# Shaping a minibinder for RWD domain-containing protein 1

The target is mouse RWD domain-containing protein 1: TDYGEEQRNELEALESIYPDSFTVLSESPPSFTITVTSEAGENDETVQTTLKFTYSEKYPDETPLYEIFSQENLEDNDVSDILKLLALQAEENLGMVMIFTLVTAVQEKLNEIVDQIKTRREEEKKQKEKEAEEAEKKLFHGTPVTIENFLSWKAKFDAELLEIKKKRMKEEEQAGKNKLSGKQLFETDHNLDTSDIQFLEDAGNNVEVDESLFQEMDDLELEDGEDDPDYNPVAPGSDSSD

The starting design is a 74-residue minibinder: SRENEMIKQMYREAIRLAAEALDEARRELQRLKNAGDPALEDEKRRVEAELEALDQLIAMLLQMFFQFRREIRQ

Every structure and binding outcome here is a computational prediction, and none comes from a laboratory measurement.

## Along the binder's first two helices

What does I58Y do on the binder's second helix? The starting design cannot be placed reliably on the target, so I58 has no known partners. The mutant comes out behind in the prediction. Its placement is just as uncertain, leaving no contacts to explain why.

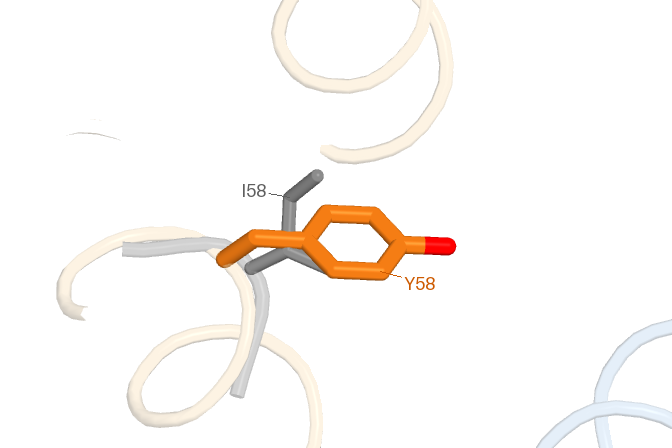
I58Y, with the old side chain gray and the new one orange; target residues, blue in these close-ups, are too distant to be drawn here. Here and below, any dashes link polar atoms that lie close in one sampled model; the description keeps to bonds found in a majority of the models.

What about tryptophan at the same position, I58W? This too is disfavored by the calculation relative to the starting design, and the binding mode stays unresolved. Both large aromatics trail isoleucine, which may mean the position has little room.

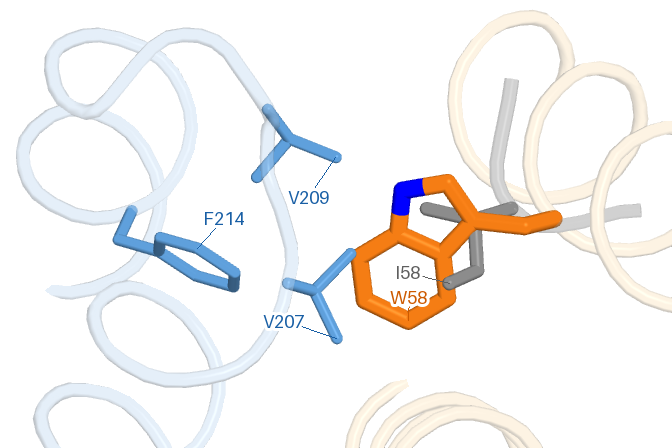
I58W, shown with target residues V207, V209 and F214.

Does Q30H, on the first helix, make a difference? Binder Q30 likewise has no contacts that can be trusted. The prediction is essentially unchanged, the histidine mutant finds no definite placement, and glutamine stays.

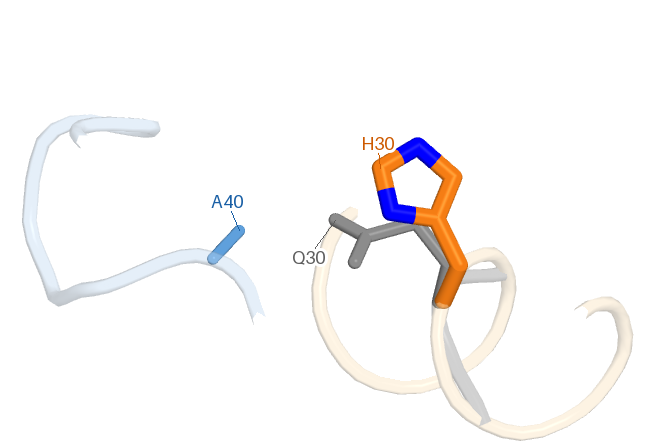
Q30H beside target residue A40.

How does R12T fare? It exchanges a long, charged residue on the first helix, again without assignable partners, for a short polar one. The mutant is predicted to bind more tightly and becomes the best design so far. The binder now has a credible pose, with its T12 backbone hydrogen-bonded to target S16. Since that bond does not use the side chain, the benefit may come from removing arginine's bulk and letting the helix approach.

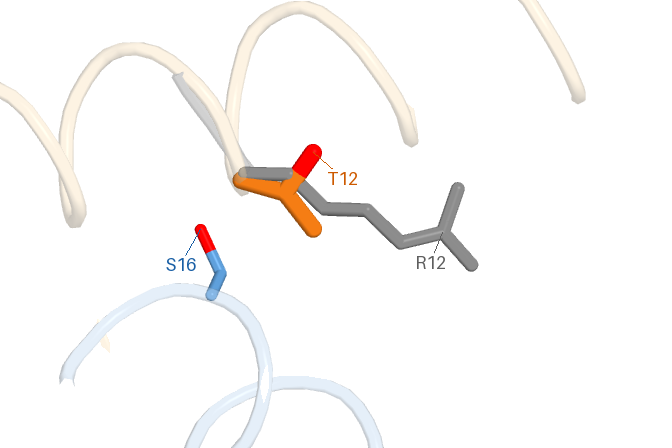
R12T beside target residue S16.

## Facing the target's N-terminal helix

With R12T in place, what happens with F66M? Binder F66, on the second helix, rests against target N9, E10 and V97. This mutant is far superior by the score, and the mutation is carried forward. M66 contacts target E6, N9 and V97, while binder F65 gains target N9 and binder L62 moves from target F100 to V97. A flexible, nonpolar chain probably fits this partly polar spot more easily than a rigid ring.

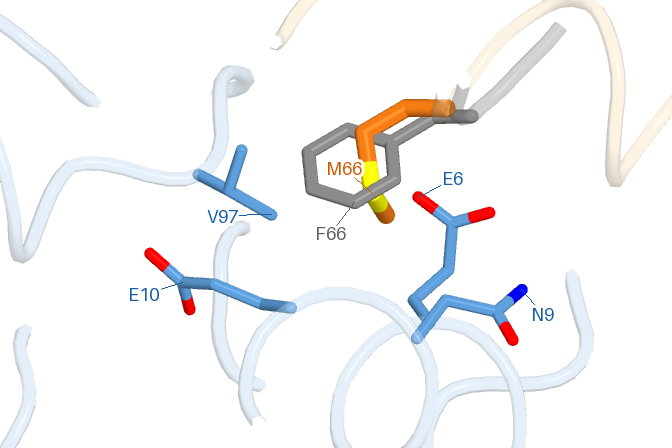
F66M among target residues E6, N9, E10 and V97.

What comes of rearranging charges with K8R/D55K/R69M/R73S? Binder K8 and R69 form salt bridges with target E12, and R69 also hydrogen-bonds to target N9. Binder R73 pairs with target E5, while binder D55 sits near the like-charged target E108. Together the mutations are predicted to be harmless but no improvement, and they are not kept. R8 retains its bridge and K55 gains one to target E108, whereas M69 and S73 give theirs up. Gains and losses may simply cancel.

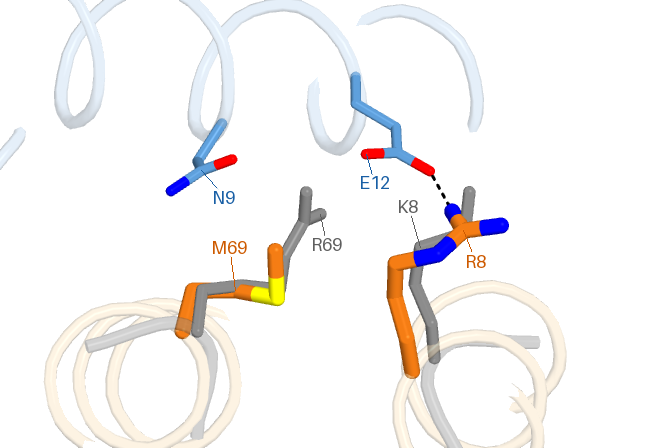
R69M and K8R, shown with target residues N9 and E12.

## The target's E39 loop and the patch around E6

How does Q30Y compare? In the best design so far, binder Q30 lies against target E39 and hydrogen-bonds to target D115. The mutant is predicted to bind more weakly. Y30 keeps both interactions and adds a bond to the target's N111 backbone, but binder K33 loses its salt bridge to target D115 and binder N34 leaves target G41. The ring seems to make its contacts at its neighbors' expense.

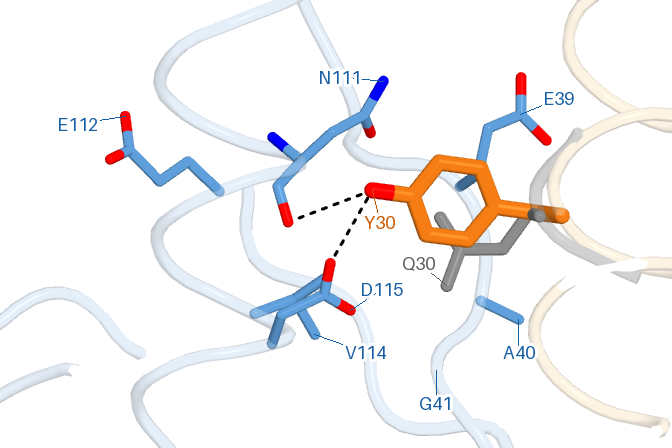
Q30Y with nearby target residues, including E39, G41, N111 and D115.

And tyrosine one turn earlier, R26Y? Binder R26 lies along target E39 and Q107. The calculation strongly disfavors this mutant. Y26 hydrogen-bonds to target Q107, N111 and the E39 backbone, but the binder shifts: its L22 leaves target F100, and its Q30 and K33 lose their bonds to target D115. Satisfying the hydroxyl may pull the helix out of a better position.

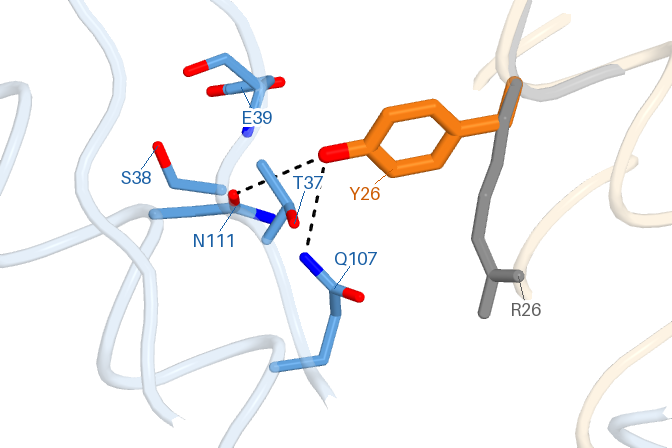
R26Y with target residues including E39, Q107 and N111.

What is the effect of R70N, on the second helix? Binder R70 leans on target E6 and forms a salt bridge with it. The mutant is inferior by the score. N70 only grazes that glutamate, and hydrophobic contacts around target F100 rearrange. Asparagine has neither arginine's reach nor its charge, which likely accounts for the cost.

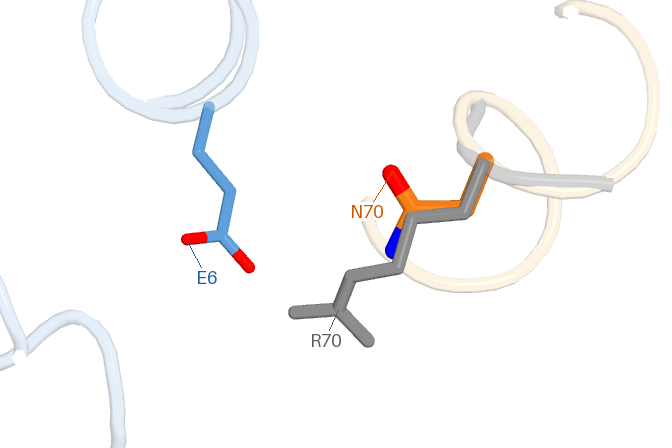
R70N beside target residue E6.

How does histidine do in R26H? It replaces the binder arginine that contacts target E39 and Q107. The mutation is predicted to be harmful. H26 hydrogen-bonds to target E39 but lacks the earlier packing, and the links from binder L22 to target F100 and binder Q30 to target D115 disappear. The new bond apparently cannot make up for them.

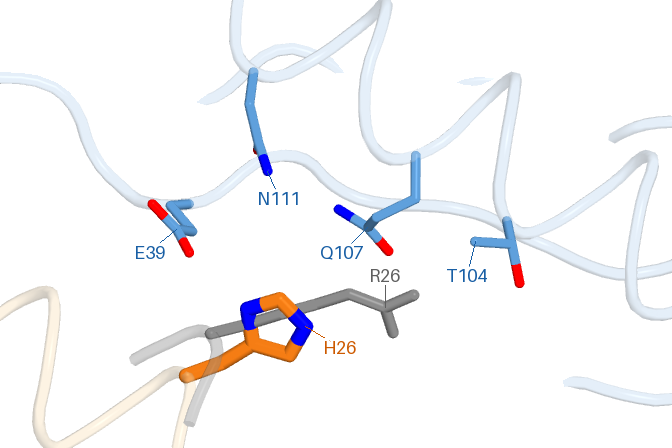
R26H among target residues E39, T104, Q107 and N111.

What does M66Y do? Binder M66 nestles among target E6, N9 and V97. The mutant falls far behind in the prediction and can no longer be placed with confidence. Phenylalanine also trails methionine here, so the site plausibly has trouble accommodating a ring, and tyrosine's hydroxyl may add to the crowding.

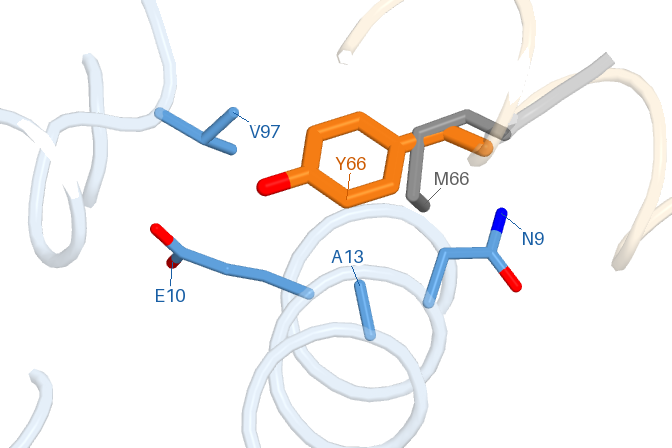
M66Y, shown with target residues N9, E10, A13 and V97.

Where does R26N land? It puts a small amide in place of the binder arginine spanning target E39 and Q107. Predicted binding is much weaker. N26 hardly reaches target E39, binder L22 loses target F100, and binder Q30 and K33 lose their bonds to target D115. Asparagine is probably too short to cover this surface.

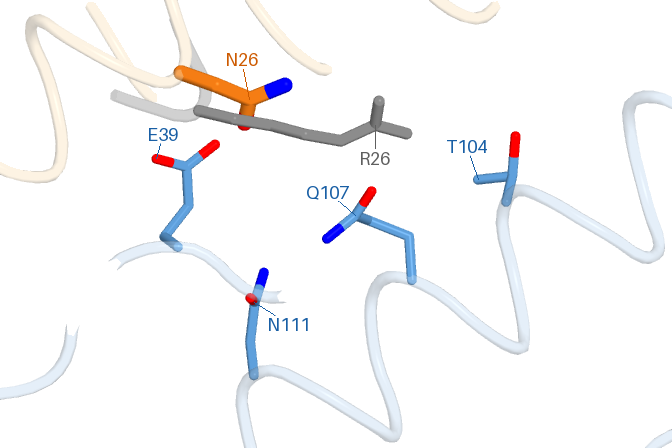
R26N among target residues E39, T104, Q107 and N111.

What about N34Y, farther along the first helix? Binder N34 hydrogen-bonds to the backbone of target A40 and touches target G41. The mutant is slightly inferior by the score. Y34 contacts target G41, E42 and K118 and bonds to target D115, but the pose moves and binder Q30 loses its own bond to that aspartate. The added contacts may nearly offset the loss of asparagine's fit against the loop.

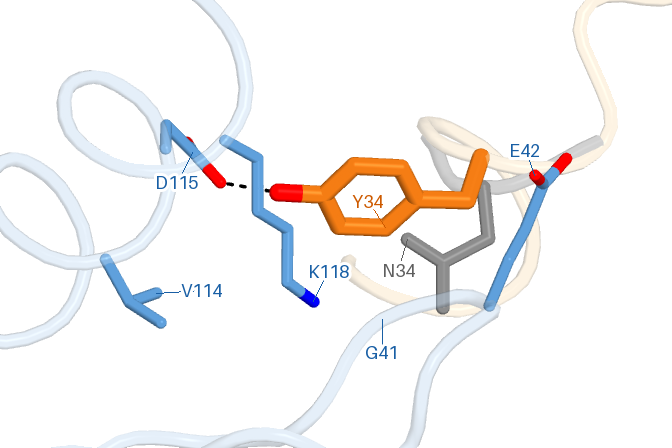
N34Y with target residues G41, E42, V114, D115 and K118.

## Across the whole binding face

How does K8Y/K33Y/L62M/Q63Y perform? Binder K8 and K33 form salt bridges with target E12 and D115, respectively. Binder L62 touches target V97, and binder Q63 skims target M96 and V97. The set is heavily disfavored by the calculation. Y8 and Y33 keep their partners without the charge pairing, M62 reaches target A13, I17 and F100, and Y63 makes little contact. Losing the salt bridges is a plausible cause, though no mutation is tested separately.

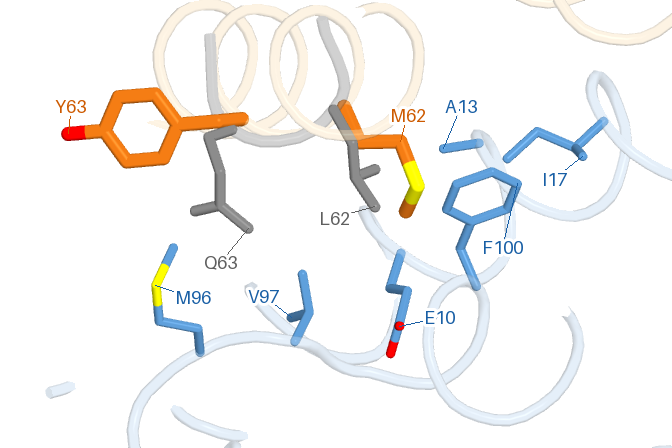
L62M and Q63Y with target residues including A13, I17, M96, V97 and F100.

What happens with K8Y/R26N/N34W/M66R? The outgoing binder residues contact, in order, target E12, E39 and Q107, A40 and G41, and the E6, N9 and V97 patch. This mutant is far inferior by the score and has no dependable pose. R26N is very costly by itself and could be sufficient, so the others cannot be judged individually.

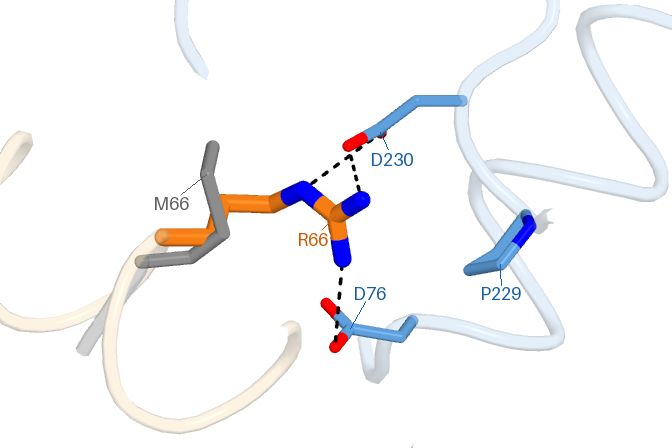
M66R, shown with target residues D76, P229 and D230.

And R16N/R27G/Q63Y/R69Y? Binder R16, R27 and Q63 only brush the target, near its S16, E39 and M96, while binder R69 bonds to target N9 and E12. The combination is predicted to be very harmful. N16 hydrogen-bonds to target S16, Y63 meets target M96, Y69 moves to target E5 and E6, and G27 has no lasting contact. The binder shifts, and its R26 loses its packing. The missing salt bridge at position 69 and glycine's tendency to loosen helices may both contribute.

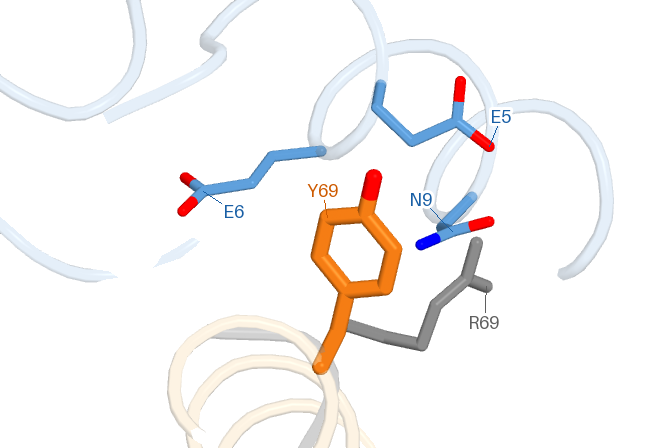
R69Y beside target residues E5, E6 and N9.

What does K8R/I15L/R26F/L62I do? Binder K8 pairs with target E12, I15 touches target I17, R26 lies along target E39 and Q107, and L62 meets target V97. The mutant comes out ahead in the prediction, and all four mutations are kept. R8 preserves the salt bridge, L15 covers target A13 and I17, and I62 settles against target I17 and F100. F26 retains arginine's partners and adds target E108. Better nonpolar packing is a likely reason, and phenylalanine may fill its site without the hydroxyl bonds that accompany tyrosine's shifted pose. Still, no single mutation can take the credit.

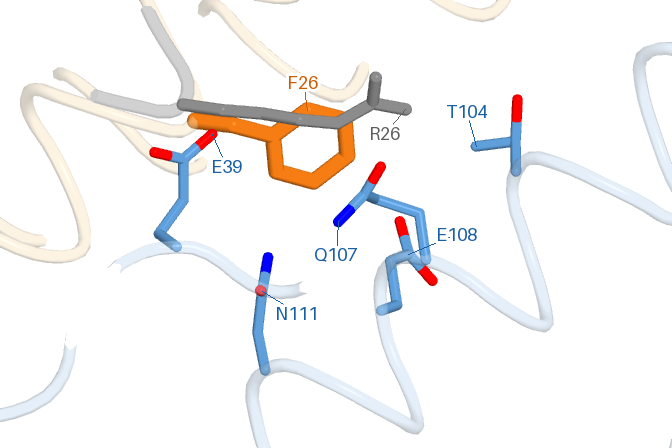
R26F among target residues E39, T104, Q107, E108 and N111.

## The assembled interface

The best design overall carries K8R/R12T/I15L/R26F/L62I/F66M and is predicted to bind far more tightly than the starting design.

Its sequence is: SRENEMIRQMYTEALRLAAEALDEAFRELQRLKNAGDPALEDEKRRVEAELEALDQLIAMLIQMFMQFRREIRQ

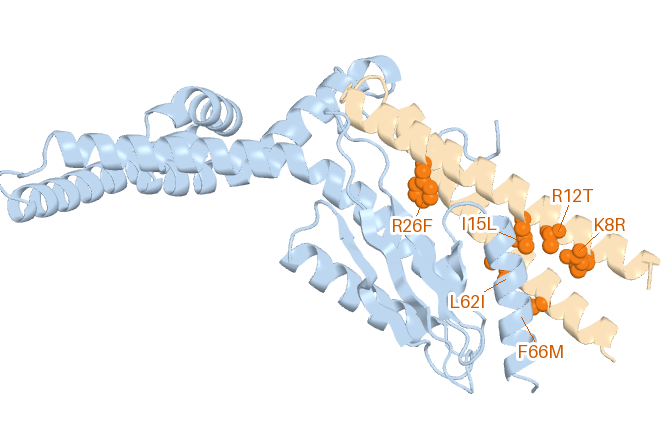
The whole final complex, with the target pale blue, the binder pale orange and side chains that differ from the start as orange spheres.

The predictions favor a nonpolar center, with binder L15, A19, L22, I58 and I62 covering target A13, I17 and F100. Beside it, binder F65 lies on the target's N-terminal helix and binder M66 fits among target E6, N9 and V97. Flexible methionine at binder position 66 and compact threonine in place of arginine at 12 have the clearest support, since each is tested alone.

Around that center, the calculation favors positive side chains facing the target's acids: binder R8 and R69 at target E12, R70 at target E6, and K33 at target D115. Near the target's E39 loop, it favors keeping the amides of binder Q30 and N34. Binder position 26 appears to need a side chain that packs across target E39 and Q107 without displacing the helix, either arginine or, alongside its companion mutations, phenylalanine.

The predictions argue against aromatic rings at binder positions 58 and 66, tyrosine at 26 or 30 and more mildly at 34, histidine or asparagine at 26, and asparagine at 70. On this target, they tend to favor a side chain that preserves its neighbors' contacts over one that adds hydrogen bonds while disturbing them.